The target was a cupin type-2 domain-containing protein from Eggerthellaceae.

Target sequence: MPVYKNRETQRVEKVNGGEGFMIRDRLLSEEKIAEVGGKCTYISQITVEPASSLGIHKHEGECELYFVTSGKALYTENDVEYEVVPGDAMLCESGSTHGIKNASDTEPLTFVAVIMQDPE

Starting minibinder sequence: NDEGMTPAQQEALLERDVRELIAAMERALAEPGATQEHMRAVQDRVFARQARGVSPRLARRLRARYLYRLNLFIRKNFPNAGI

The two are predicted to dock like this:
């Protein structure tokens, strides 16, 4: 069936050394991604709980796109901070660092995360 | 030195080197208290040793395969890392 319903989520603490919790909703399972065999190696909807963050980390050999769907955040890339809102997209290229903090103490932040393998 | 290697010989060397990396990471993961930083350190050491014997072009291909495997390995084994 080509519609992926009833996906299981994971609640994960201190992602990349950040604070609090995120909820990971893998839009495609690791198995399905491997079967498709393209450059996308990860695709999830992420919910960062209030007062929570994903810590600063580096990508090498891959890049990562975030697309914000609800809430508001402080996005940091290479030590520069940006306020981001729903509809904003951020691409962390290979060799760069980034992280994202939920800017609210009361509302969740949601975004889609896609990781793409570098060519070659 | 990979001067004079055929494409098939280059592919076989890359596959062998990747198998060695995977085995090294699996051994390191089995140690108590393994972390993602430890896996990255293992990858760096293995790559540095293997890259010294090949051209820059082949070393770039090897590094790309290493990073692909390391990134997948980290996300599989350390659920609070890599995104």
């Amino acid at each position: 069936m080509p519609v992926y319903k009833n996906r299981e989520t994971q609640r994960v603490e201190k992602v990349n050394g950040g604070e609090g919790f995120m909820i990971r909703d893998r839009l495609l399972s690791e198995e399905k991604i491997a079967e498709v065999g393209g450059k996308c190696t990860y695709i999830s909807q992420i919910t960062v709980e209030p007062a929570s963050s994903l810590g600063i980390h580096k990508h090498e050999g891959e890049c990562e796109l975030y697309f914000v769907t609800s809430g508001k955040a402080l996005y940091t890339e290479n030590d520069v901070e940006y306020e981001v809102v729903p509809g904003d997209a951020m691409l962390c290229e290979s060799g760069s660092t980034h992280g994202i903090k939920n800017a609210s103490d009361t509302e969740p932040l949601t975004f889609v995360a896609v990781i793409m393998q570098d060519p070659e | 030195n990979d001067e004079g290697m055929t494409p098939a010989q280059q592919e076989a060397l890359l596959e062998r080197d990747v198998r060695e990396l995977i085995a090294a990471m699996e051994r390191a993961l089995a140690e108590p208290g393994a972390t993602q930083e430890h896996m990255r350190a293992v990858q760096d050491r293995v790559f540095a040793r293997q890259a010294r014997g090949v051209s820059p072009r082949l070393a770039r291909r090897l590094r790309a395969r290493y990073l692909y495997r390391l990134n997948l390995f980290i996300r599989k084994n350390f659920p609070n890392a890599g995104i």

Every structure and binding outcome here came from a computed prediction, with nothing measured.

## Step 1: Leu67 and Ala81

We began with p.Leu67Gly and p.Ala81Gln on the binder, and predicted affinity fell far below that of the starting design. Leu67, in the third helix, had rested against target Glu60 and Gly61, while Ala81, in the tail, had grazed target Asn16. The variant could not be placed reliably. Glycine removes a packing surface and tends to loosen helices, a plausible cause, although either mutation could have contributed. The starting design remained the current lead.

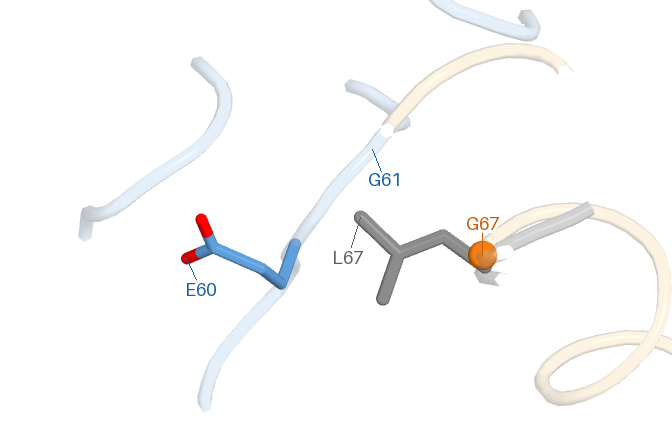
Here is p.Leu67Gly beside target Glu60 and Gly61, with the old side chain gray, the new one orange and target residues blue. Throughout, dashed lines are the polar contacts of just the one model drawn; the text goes by what most predictions agree on, which may be fewer bonds.

## Step 2: Arg75 and Gly82

Next came p.Arg75His and p.Gly82Tyr: modelled binding went down sharply. Binder Arg75 had hydrogen-bonded to the target's Thr41, formed a salt bridge with its Glu62 and leaned on its Ile115. The backbone of binder Gly82 had bonded to target Asn16. No convincing complex emerged, perhaps because histidine lacked arginine's reach and dependable charge, or because tyrosine crowded the tail.

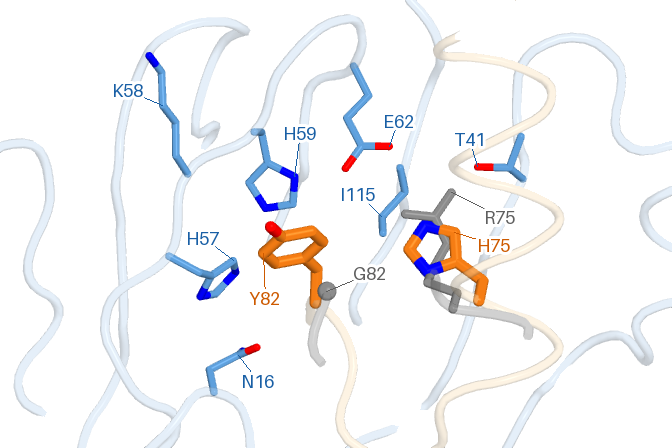
These are p.Arg75His and p.Gly82Tyr among target Asn16, Thr41, Glu62 and Ile115.

## Step 3: Leu67 and Ala81

Predicted binding with p.Leu67Glu and p.Ala81Leu worsened. Binder Glu67 only skimmed target Glu60 and Gly61, where leucine had packed, and Leu81 stayed marginal to target Asn16. Binder Arg63 also lost its salt bridge to Glu60. A new negative charge beside that glutamate may have pushed the surfaces apart.

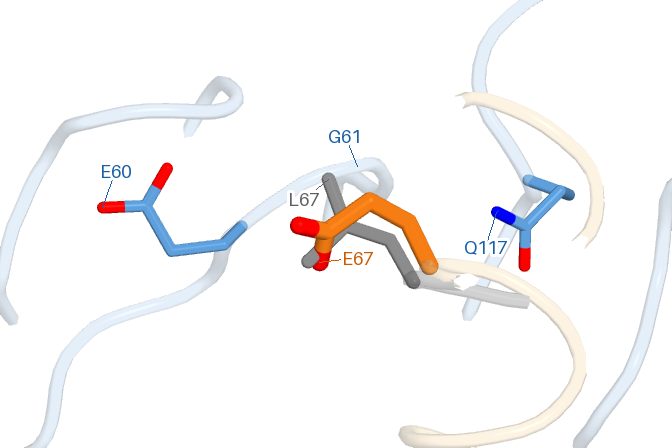
We see p.Leu67Glu with target Glu60, Gly61 and Gln117.

## Step 4: Asn71 and Asn80

With p.Asn71Ser and p.Asn80Leu on the binder, computed affinity decreased greatly relative to the current lead. Asn71 had hydrogen-bonded to target Glu62 and the backbone of target Glu60. Asn80 had lain against target Val15 and paired backbones with target Asn16. The variant found no dependable position. Serine may have been too short to keep the helix's hydrogen bonds, though leucine's share was unknown.

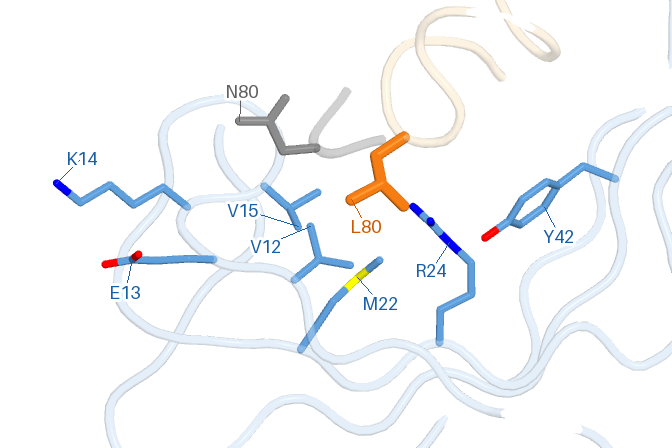
This view shows p.Asn80Leu, overlaid on the earlier design's pose, near target Val12, Val15 and Arg24.

## Step 5: Asn71 and Ile83

Then came p.Asn71Gln and p.Ile83Met: expected binding dropped steeply. The binder's terminal Ile83 had nestled against target Met22, Tyr42 and Ile46, its backbone hydrogen-bonded to target His57 and Tyr66. The new arrangement was too uncertain to read. Both mutations kept the general chemistry but lengthened the side chain, suggesting that geometry mattered at one or both sites.

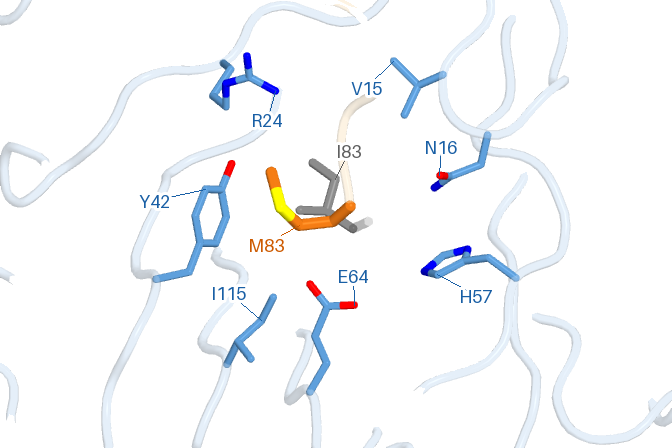
Here p.Ile83Met appears with target Asn16, Tyr42, His57 and Ile115.

## Step 6: Arg63 and Asn80

Modelled binding with p.Arg63Tyr and p.Asn80Asp worsened severely, and no trustworthy complex remained. Tyrosine could not reproduce the salt bridge from binder Arg63 to target Glu60, while aspartate put a charge where binder Asn80 had met target Val15. This step alone could not separate those explanations.

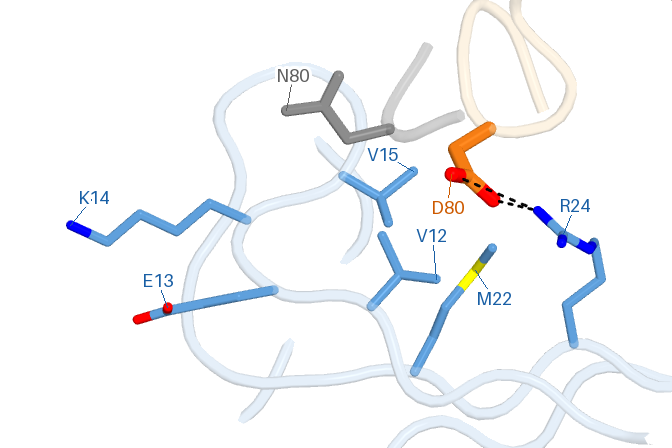
This is p.Asn80Asp near target Val12, Val15, Met22 and Arg24.

## Step 7: Tyr68 and Gly82

The binder carrying p.Tyr68Arg and p.Gly82Pro had lower predicted affinity than the current lead. Arg68 kept the contact with target Gln117 and added a salt bridge to target Glu120. Pro82 met target His57 but gave up the backbone bond to target Asn16. Binder Arg75 also lost its bond to target Thr41, and binder Asn80 left target Val15. Proline's rigid ring may have distorted the tail enough to outweigh the new charge pair.

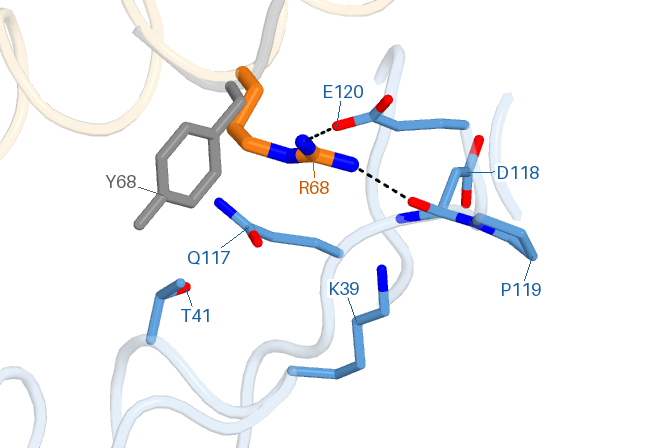
We see p.Tyr68Arg alongside target Thr41, Gln117 and Glu120.

## Step 8: Ala64 and Ile83

We turned to p.Ala64Ser and p.Ile83Val: computed binding went up. Binder Ser64 sat against target Glu120, as alanine had. Binder Val83 lost target Met22, kept isoleucine's other contacts and added a backbone bond to target Asn16. Elsewhere, binder Arg61 gained a salt bridge to Glu120, and binder Tyr68 reached target Thr41. The helix may have settled more favorably, though neither mutation could claim that alone. Both went forward in the current lead.

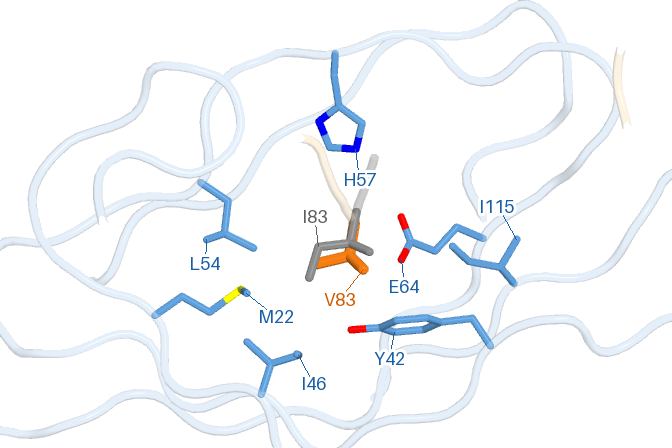
Here is p.Ile83Val among target Met22, Tyr42, Ile46 and His57.

## Step 9: Leu67 and Asn71

Expected binding with p.Leu67Arg and p.Asn71His worsened greatly. These binder positions, a helical turn apart, had together covered target Glu60 through Glu62, and the variant had no reliable placement. Arginine might seem suited to that acidic stretch, but any attraction apparently failed to make up for altered packing and hydrogen bonding.

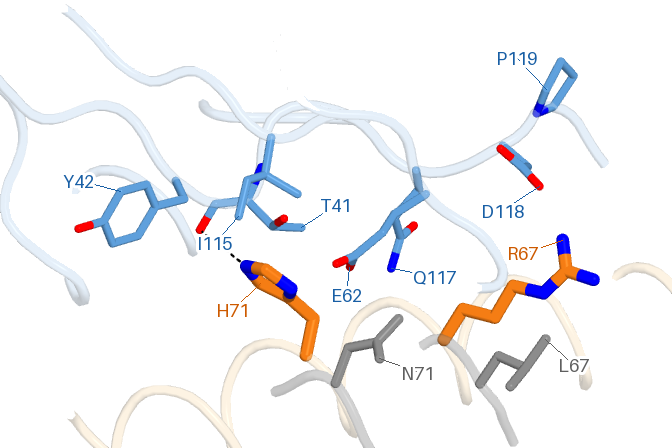
These are p.Asn71His and p.Leu67Arg with target Thr41, Glu62 and Gln117.

## Step 10: Arg63 and Arg65

With p.Arg63Phe and p.Arg65Gln on the binder, modelled affinity fell far below the current lead's. In that lead, Arg63 only brushed target Glu60, whereas Arg65 packed against target Glu120 and formed a salt bridge with it. The variant's contacts could not be established, but removing positive charges opposite an acidic surface was a likely cost.

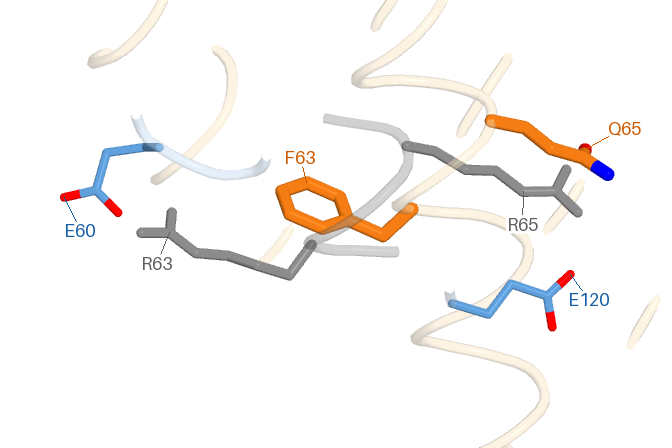
This view shows p.Arg65Gln and p.Arg63Phe with target Glu60 and Glu120.

## Step 11: Pro79 and Ala81

Next were p.Pro79Glu and p.Ala81Leu: predicted binding went down. Binder Glu79 kept the backbone bond to target Arg24 and added a hydrogen bond to target Gln10, while Leu81 hardly engaged the target. The contacts did not explain the decline.

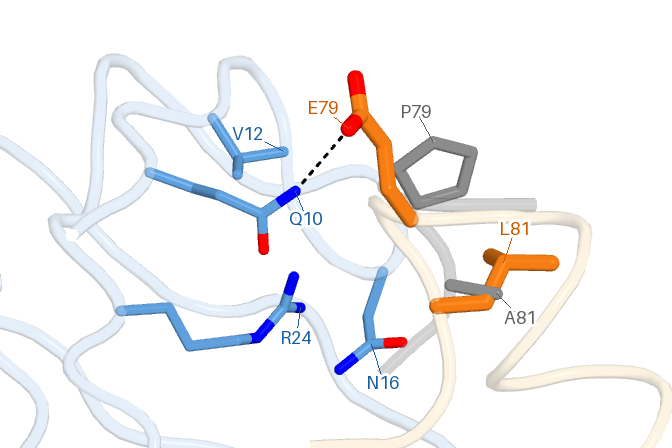
We see p.Pro79Glu and p.Ala81Leu near target Gln10, Asn16 and Arg24.

## Step 12: Gln36 and Val83

Computed binding with p.Gln36Ala and p.Val83Ile improved. Position 36, in the binder's second helix, had no lasting target contact before or after. The restored Ile83 kept backbone bonds to target Asn16, His57 and Tyr66 and packed against target Tyr42, though no longer Ile46. Binder Asn80 regained target Val15. Alanine may have steadied its helix, or isoleucine may have seated the tail better. This became the current lead, with Ser64 retained.

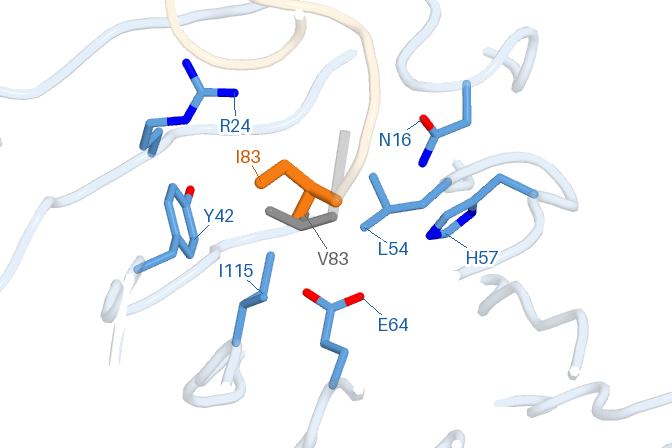
Here p.Val83Ile appears with target Asn16, Tyr42 and His57.

## Step 13: Glu20 and Asn80

The binder with p.Glu20Asp and p.Asn80Asp roughly matched the current lead in predicted affinity. Position 20 stayed out of steady contact. Asp80 exchanged target Val15 and Asn16 for target Val12, Met22 and a salt bridge with Arg24. Binder Arg61 and Arg75 lost their salt bridges, while binder Asn71 gained a bond to target Gln117. Gains and losses seemed to cancel, and neither mutation was kept. The result cast suspicion on p.Arg63Tyr in step 6, although the background differed.

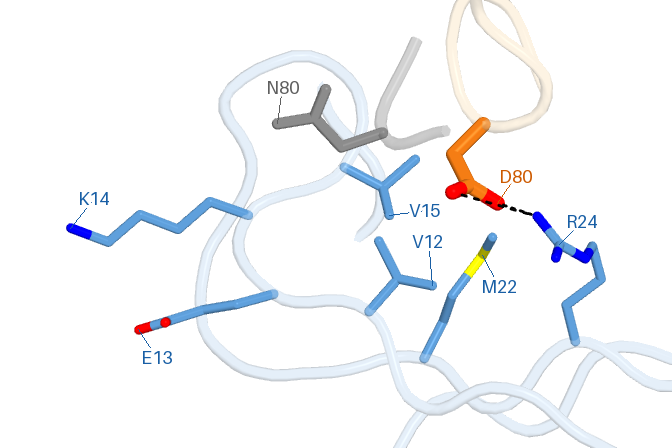
This is p.Asn80Asp beside target Val12, Val15, Met22 and Arg24.

## Step 14: Gln10 and Tyr68

We moved to p.Gln10Lys and p.Tyr68Leu on the binder: modelled binding stayed about level. Position 10 made no steady contact either way, and Leu68 lay against target Gln117 as tyrosine had. That packing apparently did not require an aromatic ring. The current lead was unchanged.

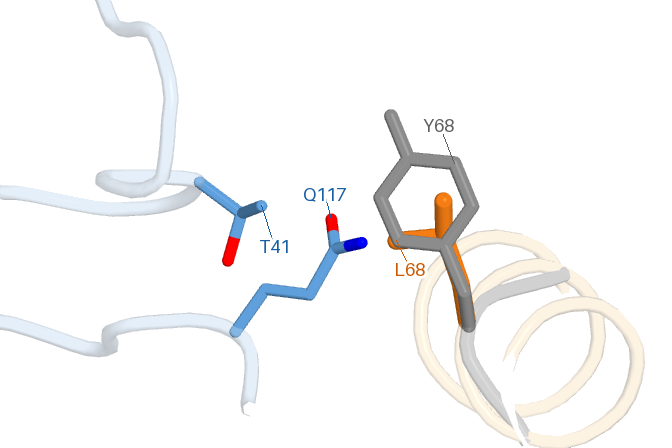
Here is p.Tyr68Leu with target Thr41 and Gln117.

## Step 15: Arg40 and Arg63

Expected binding with p.Arg40Lys and p.Arg63Gln worsened sharply. Binder position 40 remained off the interface, but Gln63 lost arginine's salt bridge to target Glu60. Binder Arg61 and Ser64 also lost contacts with target Glu120, and binder Asn71 lost its bond to target Glu62. New contacts from binder Tyr68 and Asn80 evidently did not compensate. The missing charge at 63 was the likelier cause.

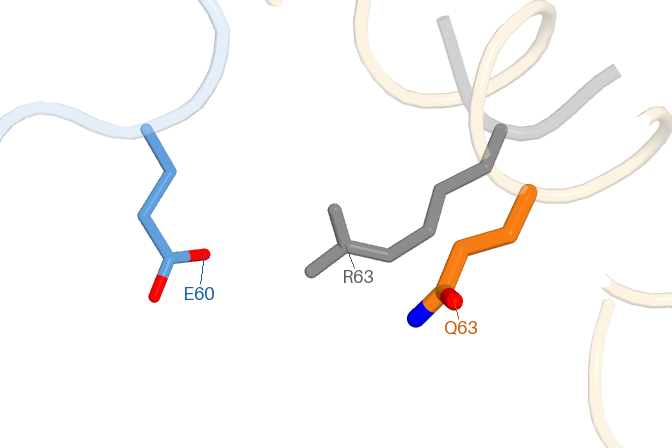
We see p.Arg63Gln and target Glu60.

## Step 16: Asn71 and Asn80

With p.Asn71His and p.Asn80Phe on the binder, computed affinity decreased greatly against the current lead, and no credible pose emerged. Rings had replaced the small amides beside target Glu62 and Val15, and may have fitted poorly. Every Asn71 replacement so far had ended this way, though always with a companion mutation.

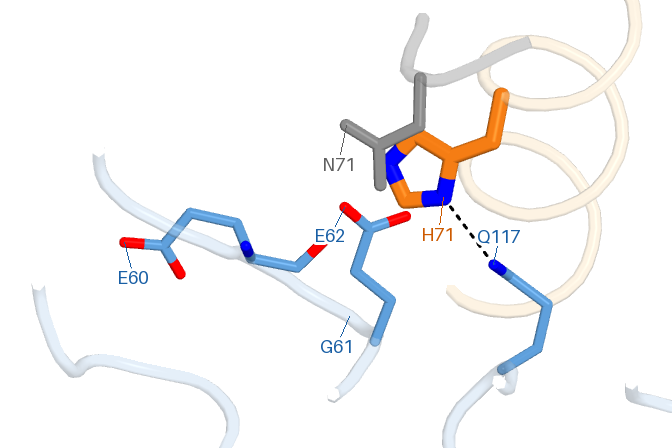
This view shows p.Asn71His near target Glu60, Gly61, Glu62 and Gln117.

## Step 17: Arg61 and Ser64

Then came p.Arg61Asp and p.Ser64Leu: predicted binding went far down. Both binder positions had engaged target Glu120, and neither now held a steady contact. Binder Arg65 lost that glutamate too, and binder Leu72 came off target Thr41. The reversed charge probably repelled Glu120, and leucine may have been too bulky where alanine and serine had fitted.

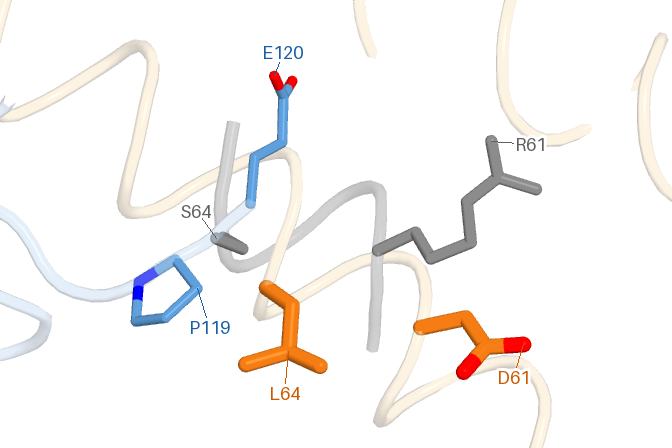
These are p.Ser64Leu and p.Arg61Asp beside target Pro119 and Glu120.

## Step 18: Arg61 and Leu72

Modelled binding with p.Arg61Leu and p.Leu72Phe worsened severely. Binder Leu61 still touched target Glu120 but could not pair with its charge. Binder Phe72 lost leucine's packing against target Thr41 and merely grazed target Glu30. The salt bridges from binder Arg63 and Arg65 also vanished, suggesting a disturbance along the helix.

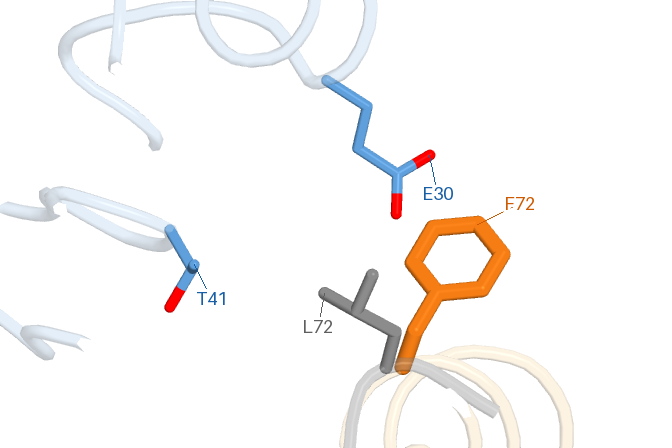
Here is p.Leu72Phe with target Glu30 and Thr41.

## Step 19: Lys76 and Pro79

The binder carrying p.Lys76Tyr and p.Pro79Asp had far lower predicted affinity than the current lead. Tyr76 pressed against target Glu30, which lysine had only brushed, and Asp79 traded a backbone bond to target Arg24 for a salt bridge. Despite further packing gains, hydrogen bonds broke between binder Arg75 and target Thr41, and between binder Asn80 and target Asn16. Losing proline may have removed a restraint that aligned the tail, which would also fit step 11.

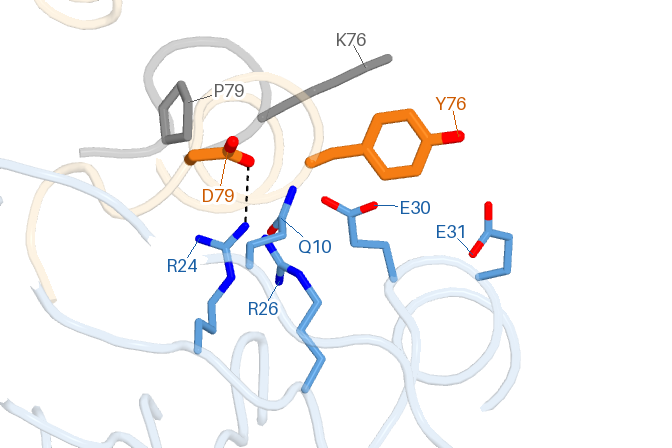
We see p.Pro79Asp and p.Lys76Tyr near target Gln10, Arg24 and Glu30.

## What the predictions favored

The best design overall came from step 12: NDEGMTPAQQEALLERDVRELIAAMERALAEPGATAEHMRAVQDRVFARQARGVSPRLARRLRSRYLYRLNLFIRKNFPNAGI

It differed from the start only by p.Gln36Ala and p.Ala64Ser, yet its predicted binding was far better and its interface was confidently modelled. Neither mutation was tested alone.

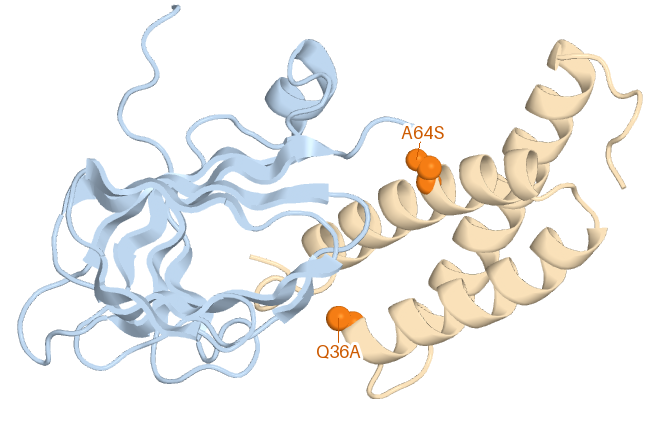
The whole final complex shows the target in pale blue, the binder in pale orange, and the side chains from p.Gln36Ala and p.Ala64Ser as orange spheres.

So what did this target want? Because mutations came in pairs, preferences at single positions remained inferences. The predictions favored a binder helix with arginines at 61 and 65 facing target Glu120, another at 63 facing target Glu60, and a small residue at 64. Further along, they favored Leu67 against target Glu60 and Gly61, tyrosine or leucine at 68 against target Gln117, and Leu72 against target Thr41. The short amide of binder Asn71 and the long, charged Arg75 both engaged target Glu62.

In the binder's tail, the predictions favored backbone hydrogen bonds: Pro79 to target Arg24, Asn80 and Gly82 to target Asn16, and residue 83 to target Asn16, His57 and Tyr66. A branched hydrophobic side chain, isoleucine or valine, suited 83, and aspartate was tolerated at 80 in one setting.

The predictions argued against removing those arginines, replacing Leu67, Asn71 or Pro79, or adding bulk at 64, 72 or 80 through 82. A new salt bridge brought no predicted gain when the existing hydrogen bonds gave way around it.